Biochemist: What surface of the target, a Sel1 repeat family protein, does the binder cover?

Structural biologist: A largely hydrophobic stretch across several helices, with charged residues around it. The structures and the changes in binding all come from a computational model, and none is measured.

Biochemist: The target sequence is MEREQFENSASQDLEQQLLNVLNFVTAPINSDAQLPEDNDPQAALKKGLYYLKEQAYPLAAKWFRMAAMSGNNKAQFYLGLLFVKGQGVPQSPFHAMAWLVLAQSQGMEAADAMIEQLKPHLSTKRIKDAHCYAATLYEQIHQLSFIKS

The starting binder is SEIDLDDIIDDIIFFVFFVKPLNDGGVVFFVSFLREIRNAKNPDTISYLLYRFFKRLRRYLNRWVRDSNFPDDDDDDDD

Computed backbone of the complex, before any changes:
Amino acid sequence: MEREQFENSASQDLEQQLLNVLNFVTAPINSDAQLPEDNDPQAALKKGLYYLKEQAYPLAAKWFRMAAMSGNNKAQFYLGLLFVKGQGVPQSPFHAMAWLVLAQSQGMEAADAMIEQLKPHLSTKRIKDAHCYAATLYEQIHQLSFIKS
Amino acid sequence: SEIDLDDIIDDIIFFVFFVKPLNDGGVVFFVSFLREIRNAKNPDTISYLLYRFFKRLRRYLNRWVRDSNFPDDDDDDDD
């Protein structure tokens, strides 16, 4: 019967990918076999994750920012969280709010609850300013492909 | 069956290293999750385990932000 073997094969594929993640998570610092070399936006996100694991927090923030400015809503969310913690960037509830609001506007549902938890740490004026900053970032992200060739 | 493994893997890596250090809990939760995935017999069980895993991580993160102490620096970002 191929039905059980098909399900076992699909489960083994998921397990193998998660075991690869376990190996990445538990690997010693300076494991370089997994670092992407290209500069596309998905490679930038992966580079950010690599440097986060290596505790190279400024580099992690740099690569997350590059992916975020390409429109990647996960990278926008991760960068927002780095600003909450002050990891690789100065701690800033204002900048965290701006990046989280941007991620939310682009469909990152995980940002909804985080924004609500962050609001008590900002004045009403600062929250409005953060929304304005998020709108500025949105404009920059979506105009980059049209303005320069 | 419609699980985007690349999205899930990125989130796992980020949350393990962001929320908890390797030796304090994140790896323990992830290893326990791997064992449950290994024992799962069908895609519906796997989907449920993934949902619960991420729900627990997101709850922890929200609680961490709620309980965080931020400096009073609202004036520092003005001109």
């Amino acid at each position: 019967m191929e039905r059980e073997q098909f399900e076992n094969s699909a489960s083994q594929d998921l397990e193998q990918q998660l075991l690869n993640v376990l190996n990445f998570v538990t690997a010693p610092i300076n494991s370089d076999a997994q670092l992407p070399e290209d500069n596309d936006p998905q490679a930038a996100l992966k580079k950010g994750l690599y440097y986060l694991k290596e505790q190279a927090y400024p580099l992690a923030a740099k690569w997350f920012r590059m992916a975020a400015m390409s429109g990647n809503n996960k990278a926008q969310f991760y960068l927002g969280l780095l600003f909450v913690k002050g990891q690789g960037v100065p701690q800033s509830p204002f900048h965290a709010m701006a990046w989280l609001v941007l991620a939310q506007s682009q469909g990152m549902e995980a940002a909804d609850a985080m924004i609500e938890q962050l609001k008590p740490h900002l004045s009403t004026k600062r929250i409005k300013d953060a929304h304005c900053y998020a709108a500025t970032l949105y404009e920059q992200i979506h105009q980059l492909s049209f303005i320069k060739s | 069956s419609e699980i985007d493994l690349d999205d899930i893997i990125d989130d796992i890596i980020f949350f393990v290293f962001f929320v908890k250090p390797l030796n304090d809990g994140g790896v323990v939760f992830f290893v326990s999750f791997l064992r449950e995935i290994r024992n799962a017999k069908n895609p519906d069980t796997i989907s449920y385990l993934l949902y619960r895993f991420f729900k627990r991580l997101r709850r922890y993160l929200n609680r961490w932000v709620r309980d965080s102490n931020f400096p009073d620096d609202d004036d520092d970002d003005d001109d």

How do they fit together?

Structural biologist: The binder's first helix lies across target residues including Val21, Leu49 and Tyr78. Its second follows the target's Leu14, Leu18 and Leu22, and its third reaches Val84 and Met114.

Biochemist: The first trial changes leucine 34 to isoleucine, in the binder's second helix. Is predicted binding gained or reduced?

Structural biologist: Reduced. Leu34 rests against the target's Leu18 and Leu22, whereas the variant has no reliable placement on the target. Isoleucine branches closer to the backbone, which may fit poorly here, but the contacts cannot confirm that. The starting design remains the current lead.

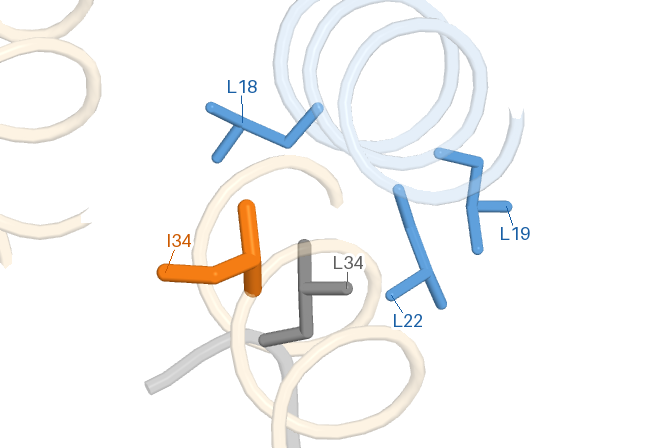
Leucine 34 to isoleucine, overlaid on the earlier pose near Leu18, Leu19 and Leu22, with the old side chain gray, the new one orange and target residues blue. The close-ups each come from a single predicted structure, whose polar contacts are dashed; the text follows the consensus of the predictions, so the two can differ.

Biochemist: Is binding preserved, improved or reduced by changing the binder's own leucine 22 to glutamine?

Structural biologist: Reduced, by prediction, so it is dropped. This loop leucine has no consistent contact with the target, yet the polar replacement leaves the complex uncertain. The leucine might support the binder's fold, though the contacts offer no explanation.

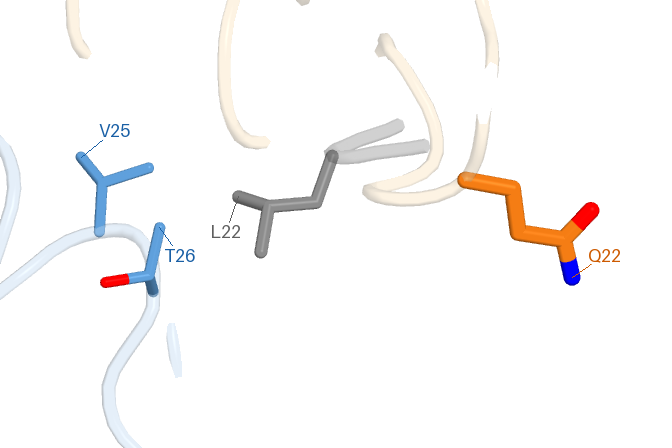
Leucine 22 to glutamine, overlaid on the earlier pose near the target's Val25 and Thr26.

Biochemist: Is phenylalanine 17 to isoleucine, in the first helix, likely to strengthen binding?

Structural biologist: Yes, the predicted gain is large, and this becomes the current lead. Phe17 touches the target's Phe24, Val25, Leu52 and Lys53, and isoleucine keeps all but Phe24. Elsewhere, the binder's Asp10, Phe33 and Leu34 pick up the target's Leu45, Leu18 and Leu19, respectively. A smaller hydrophobic side chain may let both helices settle more closely.

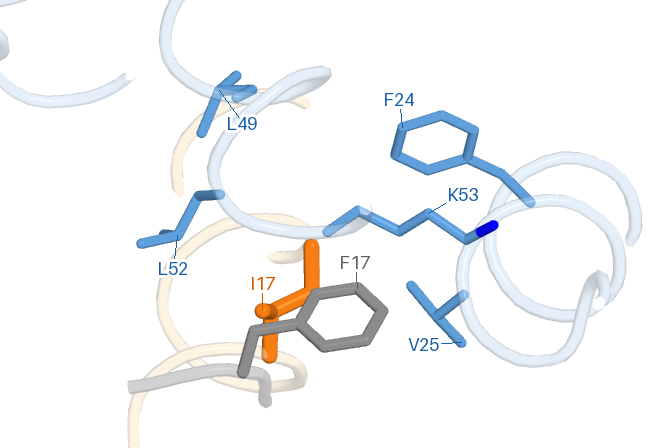
Phenylalanine 17 to isoleucine, with the target's Phe24, Val25, Leu49, Leu52 and Lys53.

Biochemist: With Ile17 in place, does leucine 34 to isoleucine retain, exceed or fall short of the current lead's binding?

Structural biologist: It exceeds it in the model and is carried forward. Here leucine meets the target's Leu18 and Leu19, and isoleucine adds Leu22. The same replacement was unfavorable in the starting design, so the change at 17 apparently alters which shape fits at 34.

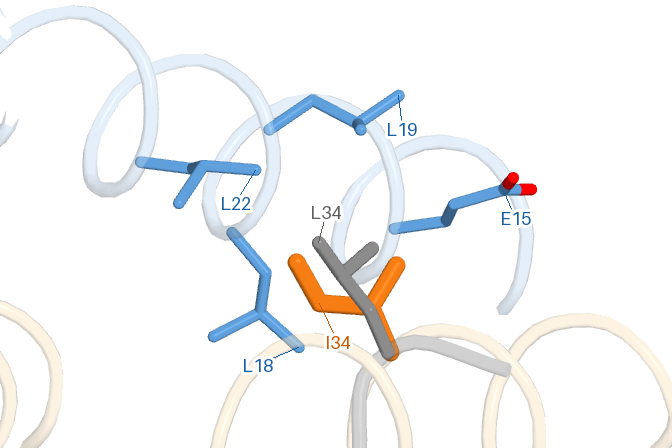
Leucine 34 to isoleucine, with the target's Glu15, Leu18, Leu19 and Leu22.

Biochemist: True or false: phenylalanine 33 to tyrosine, in the second helix, makes a weaker binder.

Structural biologist: False; predicted binding barely shifts, and Phe33 stays. Either ring lies against the target's Leu18, so the hydroxyl seems to add little. The binder's Ile17 gains the target's Phe24, while two contacts from the third helix disappear.

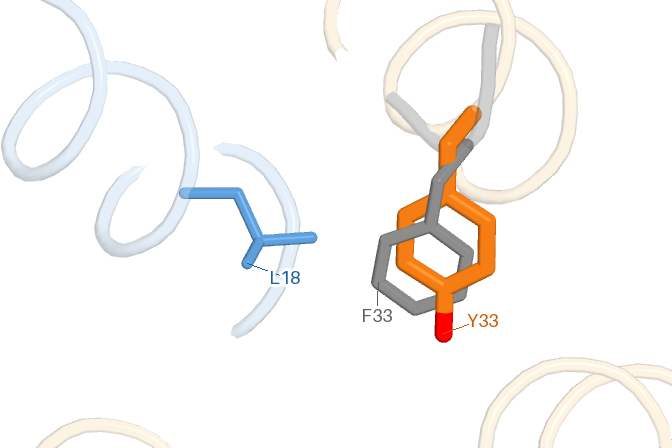
Phenylalanine 33 to tyrosine, beside the target's Leu18.

Biochemist: Do we gain or lose binding with phenylalanine 14 to isoleucine, in the first helix?

Structural biologist: We lose a great deal, the model predicts, so Phe14 stays. Its ring spans the target's Leu49, Leu52, Tyr78 and Leu81, while isoleucine reaches only Tyr78. The salt bridge from the binder's Asp11 to the target's Lys74 also goes. This pocket seems to need a broad side chain to fill it.

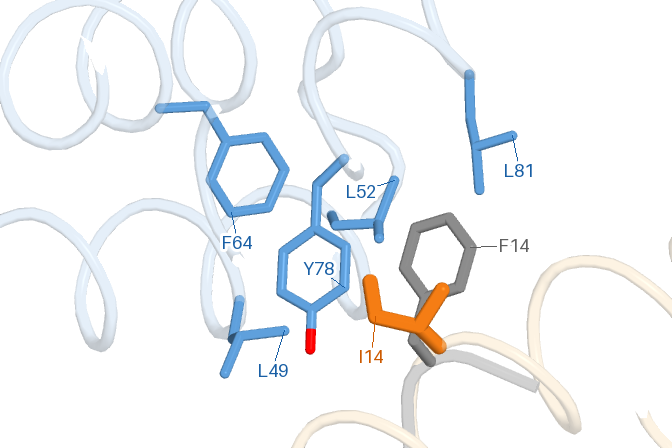
Phenylalanine 14 to isoleucine, with the target's Leu49, Leu52, Phe64, Tyr78 and Leu81.

Biochemist: Does valine 31 to arginine, in the second helix, preserve, improve or reduce binding?

Structural biologist: It improves predicted binding and joins Ile17 and Ile34 in the current lead. Valine only grazes the target's Leu22, whereas arginine packs against it, although the binder's Val65 loses the target's Val84. No new salt bridge appears. The long carbon stem probably covers the leucine while the charged tip stays in water.

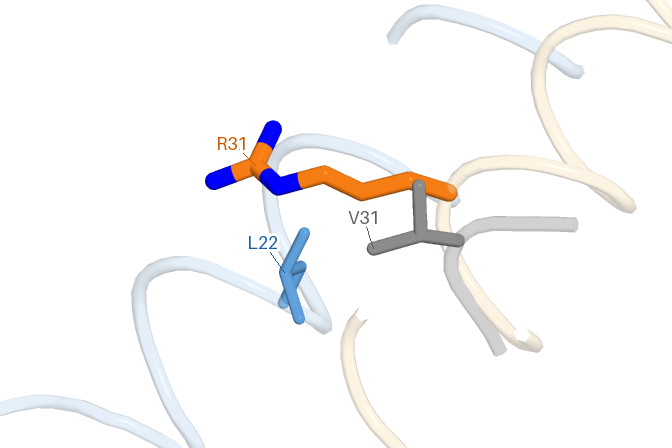
Valine 31 to arginine, beside the target's Leu22.

Biochemist: Would serine 68 to alanine, in the loop after the third helix, be expected to strengthen binding?

Structural biologist: No, it is probably neutral, and it is not kept. Serine brushes the target's Val84, Lys85 and His121, and alanine brushes Val84 and His121. Both seem too small to bury much surface. A backbone hydrogen bond from the binder's Asn42 to the target's Glu7 vanishes without evident cost.

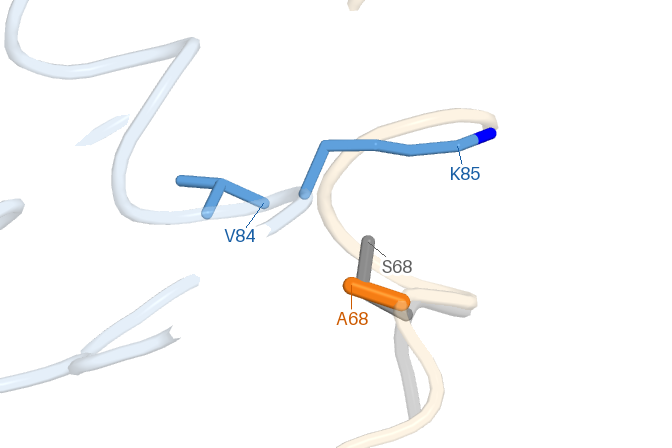
Serine 68 to alanine, with the target's Val84 and Lys85.

Biochemist: Take proline 43 to alanine, at the start of the third helix. Does it match, exceed or fall short of the current lead?

Structural biologist: It roughly matches it in predicted binding, so proline stays. Pro43 sits against the target's Phe6, while alanine just skims Glu7. The binder's Val27 gains the target's Leu22, and its Asn42 and Asn62 lose Glu7 and Met114. Either these changes offset one another or this edge contributes little.

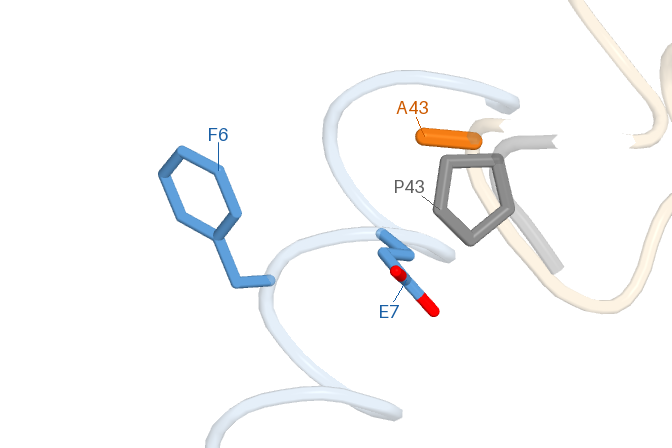
Proline 43 to alanine, with the target's Phe6 and Glu7.

Biochemist: True or false: leucine 61 to valine, in the third helix, weakens binding.

Structural biologist: True, in the model, and Leu61 is retained. Leucine bridges the target's Leu81 and Met114, but the shorter valine reaches only Met114. The binder's Phe18 also loses the target's Leu52, Leu82 and Gln87. New contacts from the first helix evidently fail to compensate, suggesting that leucine's reach helps seat this region.

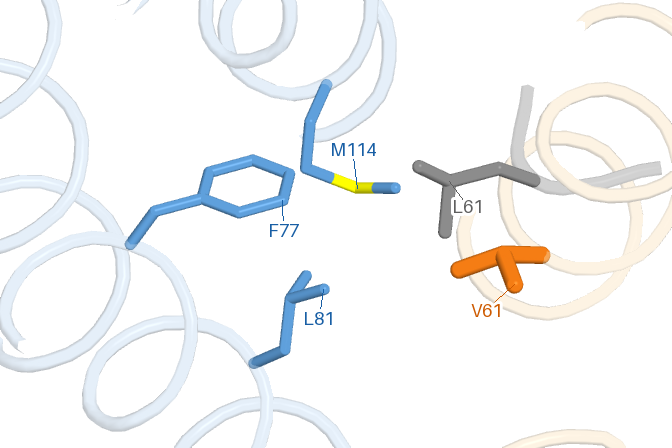
Leucine 61 to valine, with the target's Phe77, Leu81 and Met114.

Biochemist: Is binding gained or reduced with phenylalanine 30 to isoleucine, in the second helix?

Structural biologist: Sharply reduced, by prediction, so the current lead stands. Phe30 covers the target's Leu18, Val21 and Leu22, whereas isoleucine makes only glancing contact with the two leucines. Farther away, the binder's Trp64 loses the target's Leu81. As at 14, hydrophobicity without the ring's breadth appears insufficient.

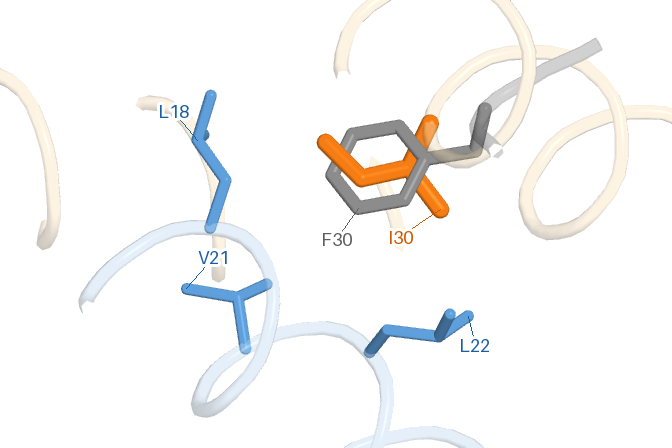
Phenylalanine 30 to isoleucine, with the target's Leu18, Val21 and Leu22.

Biochemist: After isoleucine 37 to valine, farther along that helix, is binding preserved, improved or reduced?

Structural biologist: Preserved, according to the model, and Ile37 stays. Both side chains meet the target's Leu14, Glu15 and Leu18, so the extra carbon looks dispensable. A new contact between the binder's Pro71 and the target's Gln91 brings no clear benefit.

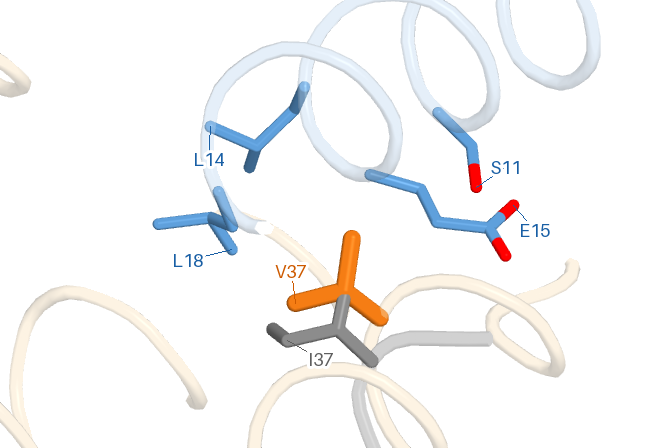
Isoleucine 37 to valine, with the target's Ser11, Leu14, Glu15 and Leu18.

Biochemist: Is asparagine 42 to serine, in the loop before the third helix, likely to strengthen binding?

Structural biologist: No, the prediction is about level, so it is set aside. Asn42 makes a backbone hydrogen bond with the target's Glu7, which serine hardly touches. That bond may be worth little because water can serve as a partner instead.

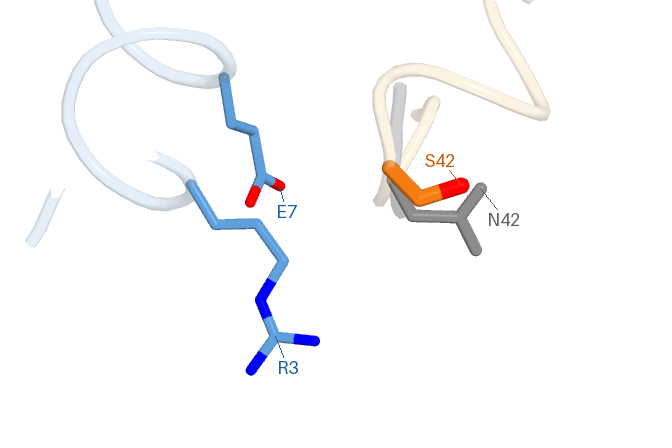
Asparagine 42 to serine, with the target's Arg3 and Glu7.

Biochemist: Does isoleucine 17 to glutamine retain, exceed or fall short of the current lead's binding?

Structural biologist: It falls short in the model, and Ile17 remains. Glutamine touches the same target residues, Val25, Leu52 and Lys53, but presumably pays a price for placing a polar amide against hydrocarbon. Despite some gains elsewhere, the binder's Phe18 and Trp64 lose the target's Leu52 and Leu81. Alongside the phenylalanine result, this suggests the site prefers something both compact and nonpolar.

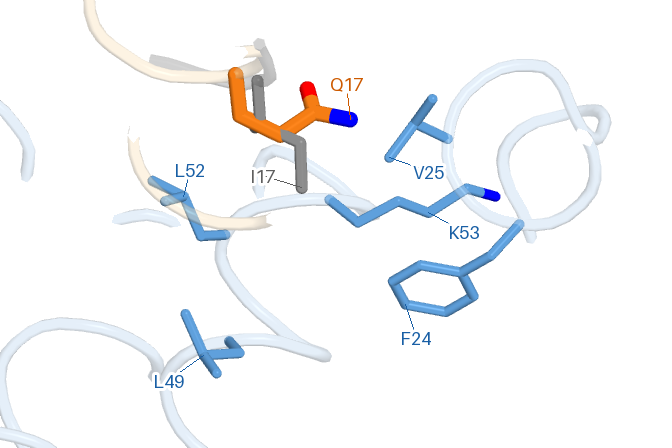
Isoleucine 17 to glutamine, with the target's Phe24, Val25, Leu49, Leu52 and Lys53.

Biochemist: True or false: returning isoleucine 34 to leucine now makes a weaker binder.

Structural biologist: True, it is predicted to be weaker, so isoleucine stays. In this comparison both touch the target's Leu18 and Leu19, and those contacts do not explain the difference. Backbone hydrogen bonds to the target's Glu7 and Gln91 go, and one to Lys85 appears. The result agrees with the earlier preference for isoleucine once Ile17 is present.

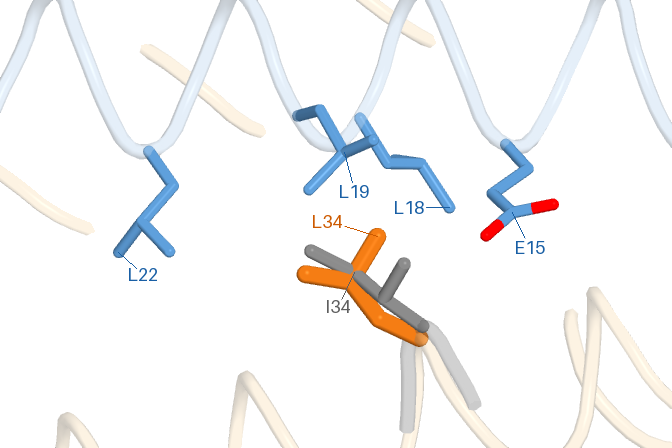
Isoleucine 34 to leucine, with the target's Glu15, Leu18, Leu19 and Leu22.

Biochemist: Is binding gained or lost with leucine 50 to asparagine, in the third helix?

Structural biologist: Lost, by a wide predicted margin, and Leu50 is kept. Leucine lies against the target's Leu14, while asparagine finds no lasting partner, though the binder's Ile34 picks up the target's Leu22. A short polar side chain probably leaves Leu14 poorly covered, and it may also loosen the binder's own helical packing.

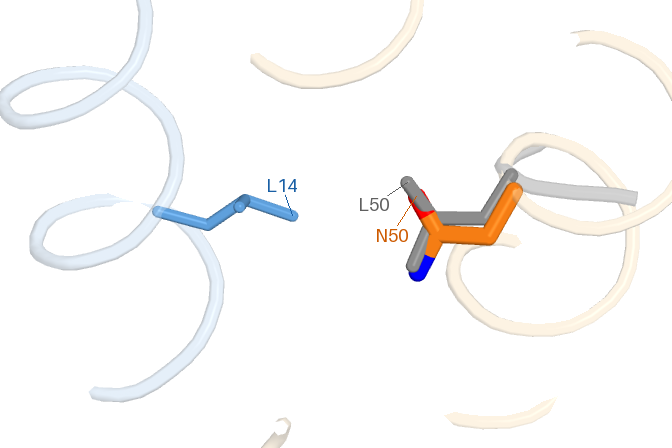
Leucine 50 to asparagine, beside the target's Leu14.

Biochemist: Does isoleucine 34 to tyrosine preserve, improve or reduce binding?

Structural biologist: It reduces predicted binding and is not adopted. Tyrosine still meets the target's Leu18 and Leu19. Elsewhere, the binder gains contacts with the target's Lys85 and Gln117 and loses one with Glu7. The ring reaches no additional partner, and since leucine also trails isoleucine in this background, shape may matter more than bulk.

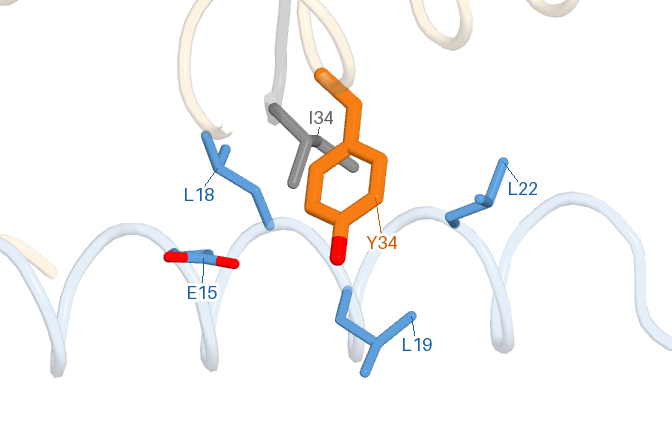
Isoleucine 34 to tyrosine, with the target's Glu15, Leu18, Leu19 and Leu22.

Biochemist: Which design is best overall?

Structural biologist: The one combining phenylalanine 17 to isoleucine, leucine 34 to isoleucine and valine 31 to arginine. Its modelled interface is confident, and its predicted binding is far better than the starting design's.

Its sequence is SEIDLDDIIDDIIFFVIFVKPLNDGGVVFFRSFIREIRNAKNPDTISYLLYRFFKRLRRYLNRWVRDSNFPDDDDDDDD

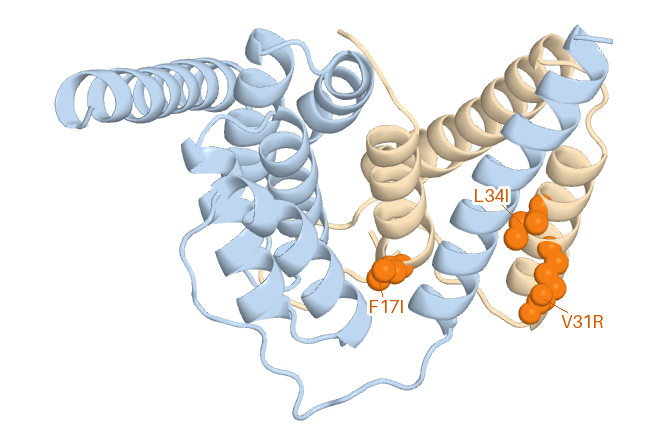
The final complex, with the target pale blue, the binder pale orange and the side chains that differ from the start as orange spheres.

Biochemist: So what does this target want from a binder?

Structural biologist: The predictions favor hydrophobic side chains sized to each site. Broad rings suit binder position 14, among the target's Leu49, Leu52, Tyr78 and Leu81, and position 30, over Leu18, Val21 and Leu22. Leucine suits binder position 50, against the target's Leu14, and 61, between Leu81 and Met114. Compact isoleucine is favored at 17 and, with that in place, at 34. Arginine at 31 supplies reach toward the target's Leu22.

The binder's Phe18, Trp64 and Phe70 also pack broadly, and its Asp10, Asp11 and Arg38 form salt bridges with the target's Lys46, Lys74 and Glu15, though no trial replaces them. Binder positions 33, 37, 42, 43 and 68 tolerate the modest changes tried.

The predictions argue against shrinking binder residues 14, 30 or 61, putting polar amides at 17, 22 or 50, and placing an aromatic ring at 17 or 34.